Designing a minibinder against a bacterial toxin

The target was a toxin from an Alphaproteobacteria bacterium, or possibly one domain of it. The binding site lay along its first strand and the two helices that follow.

Target sequence: MTKFNVIVSPRAKRDLKDIYAYTLQSWGEKKADSYLSNIKTSFLQLLDNPKIGRERLDVQSNLRSLHVEKHVIFYKINDSVIYVLGVLHCRMDVMNYFPSSRE

The starting minibinder, 75 residues long, had this sequence: DKPGWIRLNSDEFIRALMKMFRLIRLIFRLKRLKKELADEKVSKKDKKKLKKKIKKTRKEIVKVKEELEEILSNQ

This is the structural model for those sequences.
Amino acid sequence: MTKFNVIVSPRAKRDLKDIYAYTLQSWGEKKADSYLSNIKTSFLQLLDNPKIGRERLDVQSNLRSLHVEKHVIFYKINDSVIYVLGVLHCRMDVMNYFPSSRE
Amino acid sequence: DKPGWIRLNSDEFIRALMKMFRLIRLIFRLKRLKKELADEKVSKKDKKKLKKKIKKTRKEIVKVKEELEEILSNQ
């Protein structure tokens, strides 16, 4: 399998921490672990086939999204590197969370 | 790369992700154990058991944190 380097933004790191903290506090360990297992599986699928995510030209050029549970992984692919930019709740306004450099 | 951005290969990324999740779980467990220890209804015998669990949990937190930092420092 082709392996990619992954670059994780400070935002994406914070998002993942917040998701687990929230799910653990709200639903307990069992449901939180199940939720995170699905997130892990989605990242494994993404790393195996980076083009699996939907192109999001409506938000930013070269941006892709992959839905998992009630969250959406936002990432870009460039020169065999995957940039994990955020993991946002599906109800969040995505335009508020990415740089305003839409062009 | 940019400040605050973390560069990992695919295997390192998955390992770091899982250790971060484990660390968060341990921190919440520690908070719960401390809350249980502060409960005035807890016997002196049970307080000793809780203190032992707290010490074990703190030790595991340090171990997992060191492992995560090791992964993050490789790139």

None of these binders was made or tested, and all structures and binding effects are predictions.

In the starting model, a short binder strand paired with the target's strand around Val6 and Val8. The binder's first helix ran from target Phe43 and Leu47 across to Tyr20, Leu24 and Glu29. Each round mutated the reference, meaning the best design so far, and compared the result with it.

Round 1 put asparagine in place of Arg7 on the binder's strand, and the mutation was predicted to be harmless. Both side chains packed against target Ile7, suggesting that this contact did not need a positive charge. Binder Leu17 lost touch with target Leu16, and the reference stayed as it was.

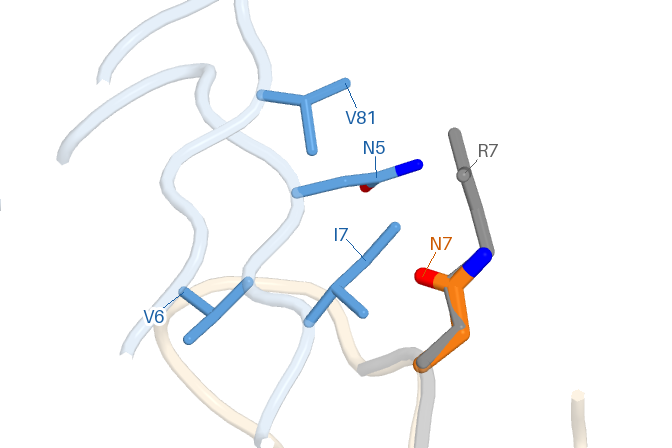
Asparagine in place of binder Arg7 near target Asn5, Val6 and Ile7, with the old side chain gray, the new one orange and target residues blue. Only one of the repeated predictions is pictured each time, with dashes for its possible hydrogen bonds; the discussion ignores those that don't recur across predictions.

Round 2 tried phenylalanine in place of Asn9, in the loop after the binder's strand, with no appreciable change in the prediction. Asparagine had only grazed target Phe4 and Asn5, whereas the ring rested on Asn5. Binder Met18 also reached target Leu36, but binder Asp11 lost its salt bridge to target Lys3. The changes may have canceled out, and the mutation was not kept.

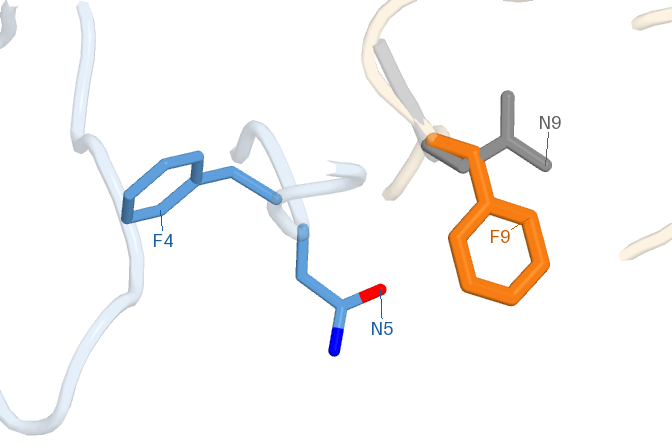
Phenylalanine in place of binder Asn9, beside target Phe4 and Asn5.

Round 3 combined lysine in place of Leu8 with glutamine in place of Phe28, and the pair came out behind in the prediction. Lys8 preserved the backbone hydrogen bond to target Val6. On the binder's helix, Phe28 had covered target Ala21, Leu24 and Gln25, while glutamine met Leu24 and Glu29. Binder Ile24 also lost target Lys17 and Ala21. Poorer hydrophobic packing was a plausible cause, though neither mutation could be blamed alone.

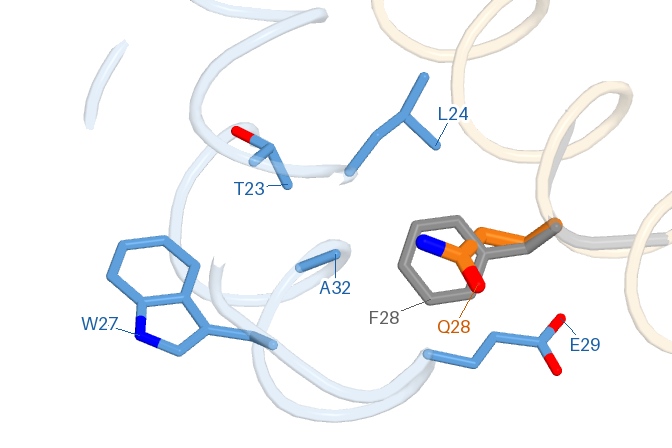
Glutamine in place of binder Phe28 near target Leu24, Trp27 and Glu29, with the old binder overlaid on the new pose.

In round 4, valine in place of Ile24 was computed to be favorable. Isoleucine had packed from the binder's helix against target Lys17, Tyr20 and Ala21, and valine kept Tyr20 and Ala21. Being one carbon smaller, it may have fitted more easily between the helices, although no new contact accounted for the gain. This design became the reference.

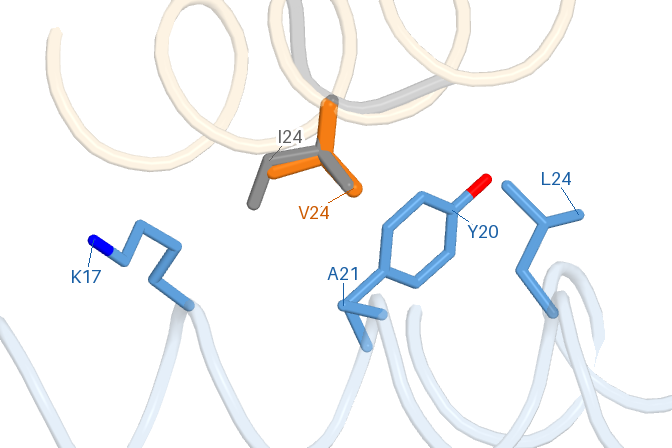
Valine in place of binder Ile24, among target Lys17, Tyr20, Ala21 and Leu24.

Round 5 placed threonine in place of Asn9, which was expected to hurt. Both residues merely brushed target Phe4 and Asn5, so the contacts offered no explanation. Threonine branches close to the backbone, unlike asparagine or phenylalanine, and perhaps suited this loop less well.

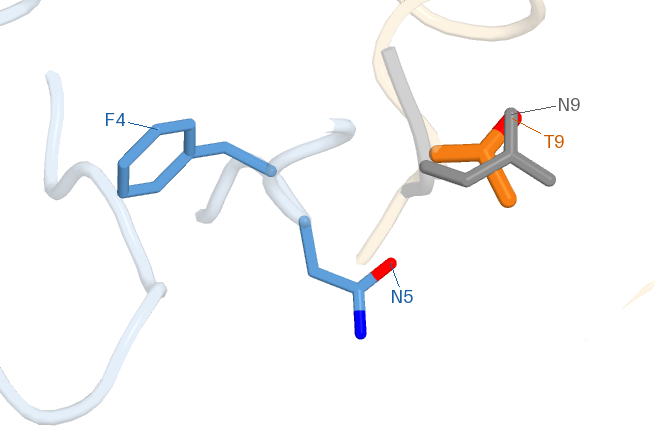
Threonine in place of binder Asn9, next to target Phe4 and Asn5.

Glutamine in place of Lys2, in round 6, was computed to be unfavorable. Neither side chain made lasting contact with the target from the binder's N-terminal loop. Far along the chain, binder Phe28 lost target Gln25, but the link to the mutation was unclear.

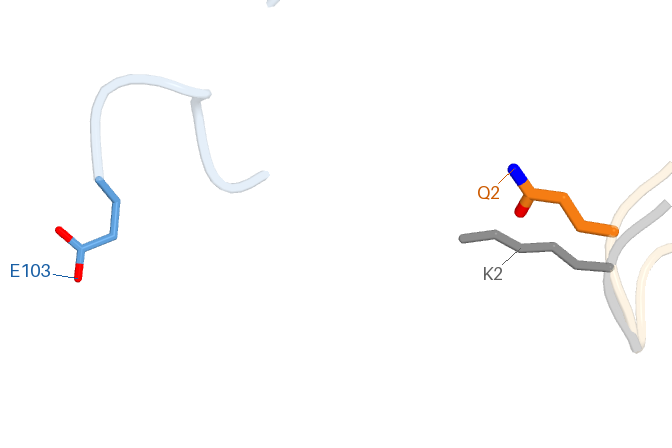
Glutamine in place of binder Lys2, with target Glu103.

Round 7 introduced asparagine in place of Asp11, near the start of the binder's helix, and it was predicted to be tolerated. In this reference the aspartate hardly reached target Lys3, and the same held for asparagine. The negative charge apparently contributed little, and the reference was unchanged.

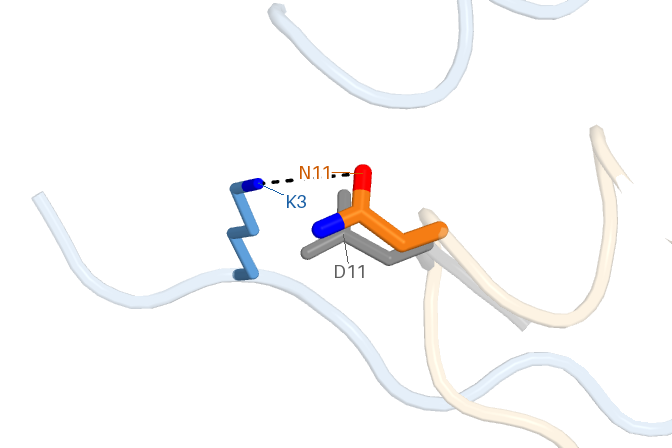
Asparagine in place of binder Asp11, near target Lys3.

Round 8 paired tyrosine in place of Arg7 with valine in place of Leu8, and the design came out level in the prediction. Tyrosine kept arginine's contact with target Ile7 but not with Asn5. Valine retained the backbone bond to target Val6 and packed against it too. Binder Ile6 gained target Val8, while binder Leu17 lost target Leu16. These trades seemed to balance, and neither mutation was carried forward.

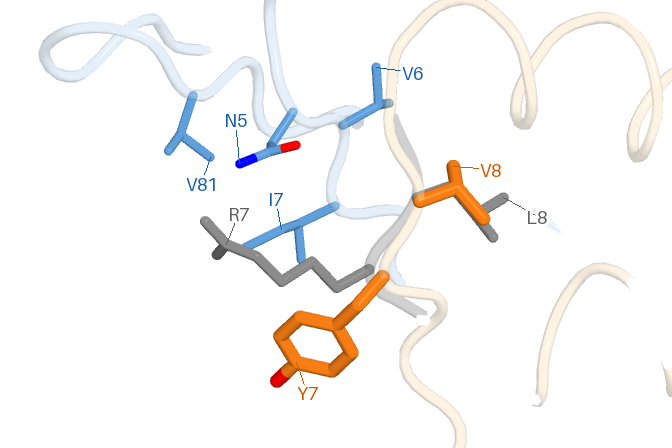
Tyrosine and valine in place of binder Arg7 and Leu8, beside target Asn5, Val6 and Ile7.

With leucine in place of Arg25, round 9 came out ahead in the prediction. Arginine had reached from the binder's helix to hydrogen-bond with target Tyr20 and form salt bridges with Glu29 and Asp33. Leucine instead packed against Tyr20, Leu24 and Glu29, and binder Arg29 took up a salt bridge to Glu29. Exposed salt bridges compete with water and often add little, so covering nonpolar surface was probably worth more here. Leu25 joined Val24 in the new reference.

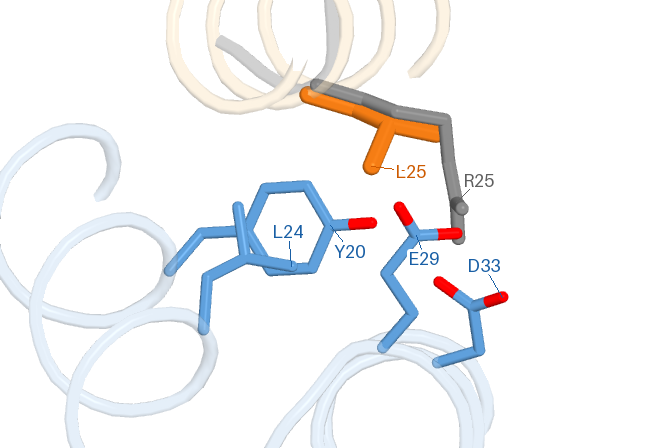
Leucine in place of binder Arg25, among target Tyr20, Leu24, Glu29 and Asp33.

Round 10 brought proline in place of Lys2 and alanine in place of Ser10, together predicted to be advantageous. Proline packed on target Lys13, where lysine had found no steady partner. At the start of the binder's helix, alanine lacked serine's hydrogen bonds to target Phe4 but kept Leu47 and added Thr2.

The binder's N-terminus also rearranged. Its Asp1 formed a salt bridge with target Arg14, and the backbone of its Pro3 bonded to target Lys13. Binder Trp5 left target Ile7, Ser9 and Pro10 and made a backbone bond with Val8. Proline's rigidity may have encouraged this arrangement, but the two mutations were never separated. Both entered the reference.

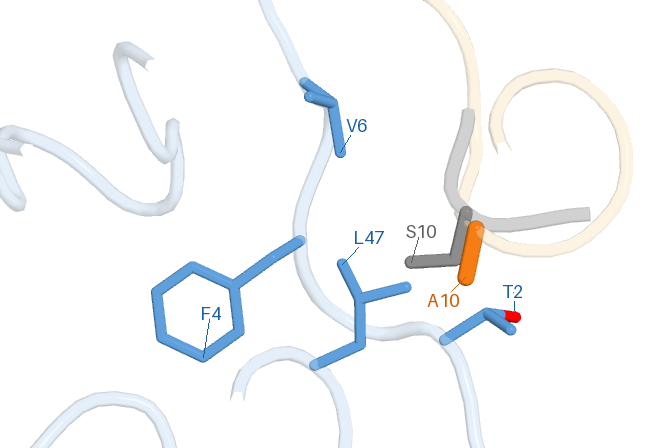
Alanine in place of binder Ser10, near target Thr2, Phe4, Val6 and Leu47.

Round 11 tested leucine in place of Phe21 with valine in place of Leu37, both on the binder's first helix, and the combination was predicted to be harmful. Phe21 had spanned target Leu16, Tyr20 and Leu36, whereas leucine missed Leu16. Position 37 had no steady target contact with either residue. The binder's N-terminus released target Lys13 and Arg14, and its Trp5 returned to its earlier partners.

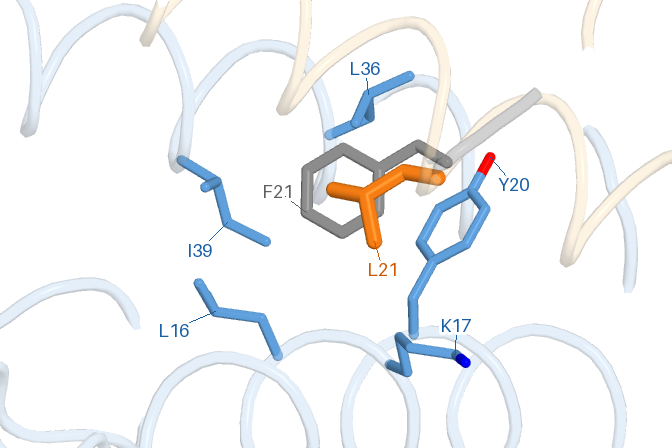
Leucine in place of binder Phe21, among target Leu16, Tyr20, Leu36 and Ile39.

In round 12, arginine in place of Lys31 made no real difference to the prediction. The mutation conserved the charge at a binder helix position that did not engage the target before or after. It was not adopted.

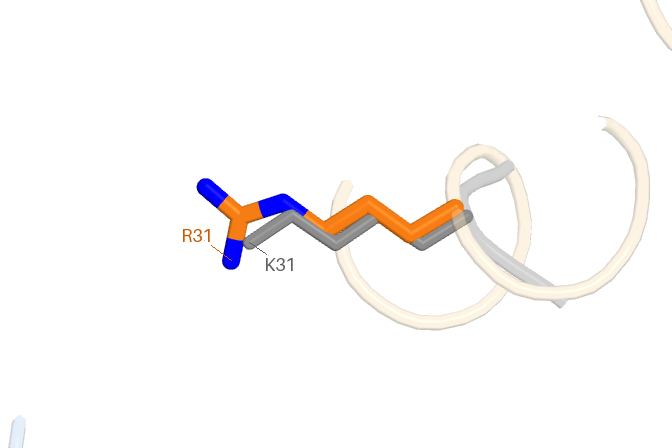
Arginine in place of binder Lys31, with no target residue close enough to draw.

Round 13 tried leucine in place of Phe21 by itself, and it came out behind in the prediction. Contact with target Leu16 again disappeared, as did the N-terminal contacts with target Lys13 and Arg14. The mutation was therefore enough for a predicted loss without Val37, probably because leucine filled less of the space between target Leu16, Tyr20 and Leu36.

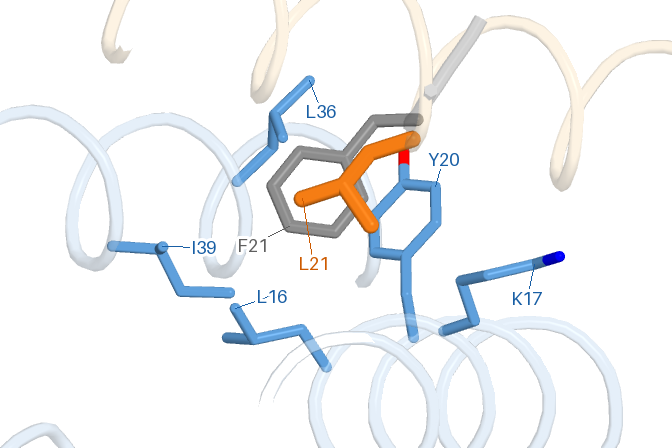
Leucine in place of binder Phe21 as a single mutation, beside target Leu16, Tyr20 and Leu36.

Round 14 joined arginine in place of Met20 to valine in place of Phe21, a pair predicted to be severely damaging. Met20 had lain against target Lys13, Leu16 and Lys17, but arginine made no lasting contact, possibly being repelled by the lysines. Valine kept target Tyr20 and traded Leu16 and Leu36 for Lys17 and Ala21. The whole binder shifted and lost its N-terminal contacts with target Lys13 and Arg14. Each mutation's share remained unknown.

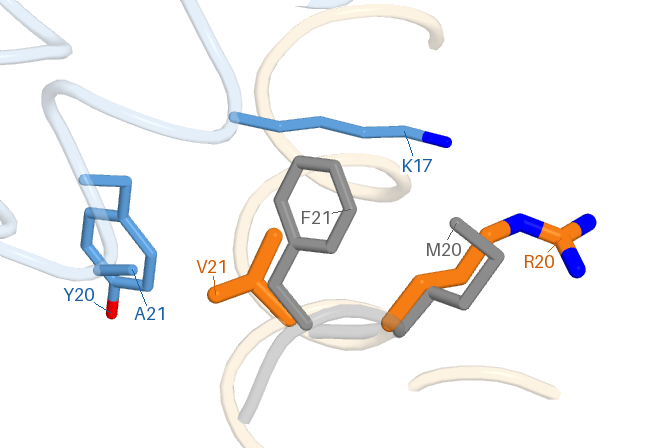
Arginine and valine in place of binder Met20 and Phe21 near target Lys17, Tyr20 and Ala21, with the old binder overlaid on the new pose.

Valine in place of Leu8, alone in round 15, was expected to hurt. The strand's backbone bond to target Val6 survived, so local contacts did not explain the result, although the binder's N-terminus again let go of target Lys13 and Arg14. Valine had been tolerated alongside Tyr7 in an earlier reference, suggesting that its effect depended on the surrounding sequence.

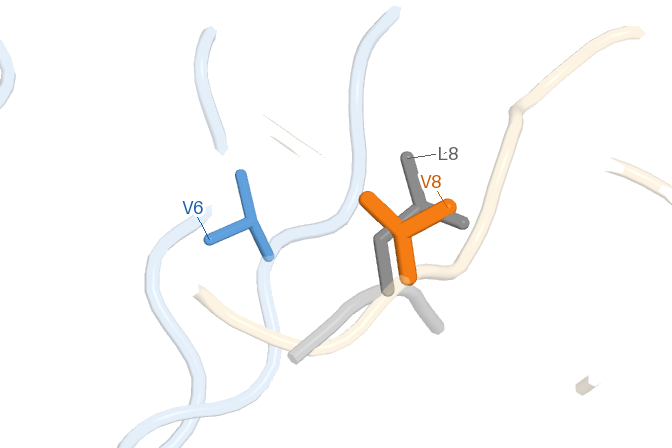
Valine in place of binder Leu8, beside target Val6.

Round 16 used methionine in place of Phe28 and was computed to be strongly unfavorable. Methionine kept the ring's contact with target Leu24 and added Gln25, while the N-terminal contacts with target Lys13 and Arg14 vanished. The local contacts did not account for so large a drop. A flat, rigid ring may cover Leu24 better than flexible methionine or glutamine.

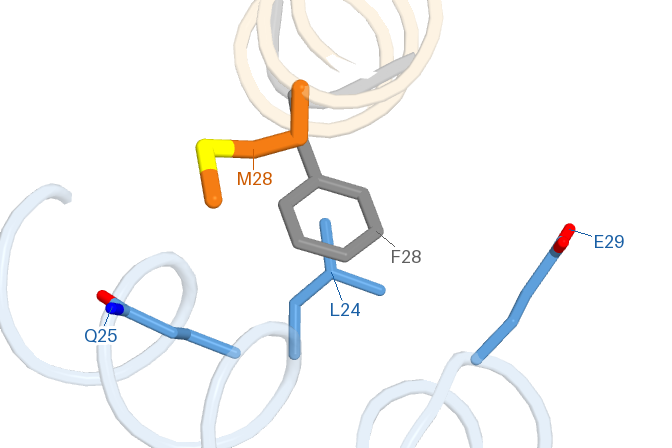
Methionine in place of binder Phe28, near target Leu24, Gln25 and Glu29.

With tyrosine in place of Ile14, round 17 came out far behind in the prediction. Isoleucine had packed from the binder's helix against target Leu44 and Leu47. Tyrosine kept Leu44 but exchanged Leu47 for Lys40, and the N-terminal contacts with target Lys13 and Arg14 were lost. The large, polar-tipped ring probably fitted this hydrophobic patch poorly.

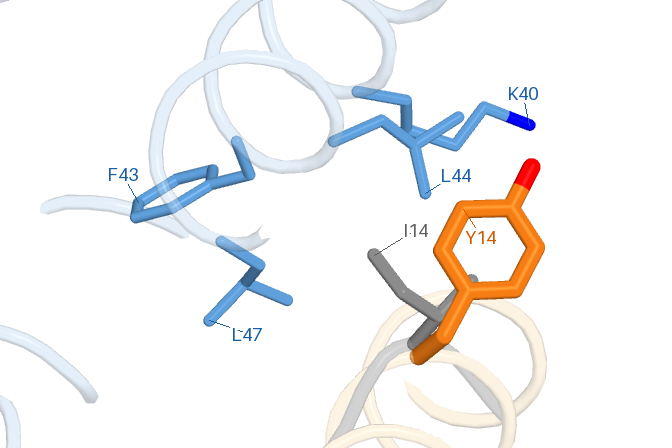
Tyrosine in place of binder Ile14, among target Lys40, Phe43, Leu44 and Leu47.

The best design overall came from round 10 and carried Pro2, Ala10, Val24 and Leu25. It was far ahead of the start in the prediction, with a confidently modelled interface.

Final sequence: DPPGWIRLNADEFIRALMKMFRLVLLIFRLKRLKKELADEKVSKKDKKKLKKKIKKTRKEIVKVKEELEEILSNQ

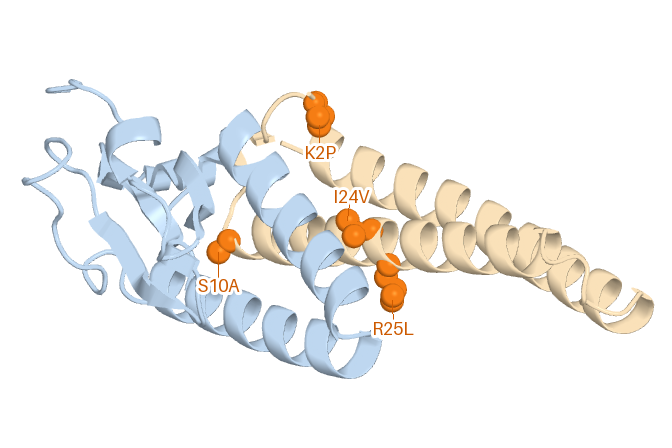
The whole final complex, with the target pale blue, the binder pale orange and side chains that differ from the start as orange spheres.

Against this target, the predictions favored a short strand paired with target Val6 and Val8, followed by a helix with a hydrophobic face. That face worked best with binder Ile14 on target Leu44 and Leu47, Phe21 across target Leu16, Tyr20 and Leu36, and Phe28 on target Leu24. Around target Tyr20, small valine was preferred at binder position 24 and nonpolar leucine at 25, with binder Arg29 pairing with target Glu29. Binder Phe13, Leu17 and Met18 also lined the interface but were never varied.

Binder Pro2 and Ala10 were favored as a pair, with the N-terminus lying against target Lys13 and Arg14. Those contacts vanished with several distant mutations, so they may be fragile or loosely modelled. Binder positions 7, 11 and 31 tolerated the changes tried. The predictions argued most strongly against tyrosine at 14, methionine at 28, and arginine at 20 combined with valine at 21. They also disfavored leucine at 21, glutamine at 2, threonine at 9, and valine alone at 8.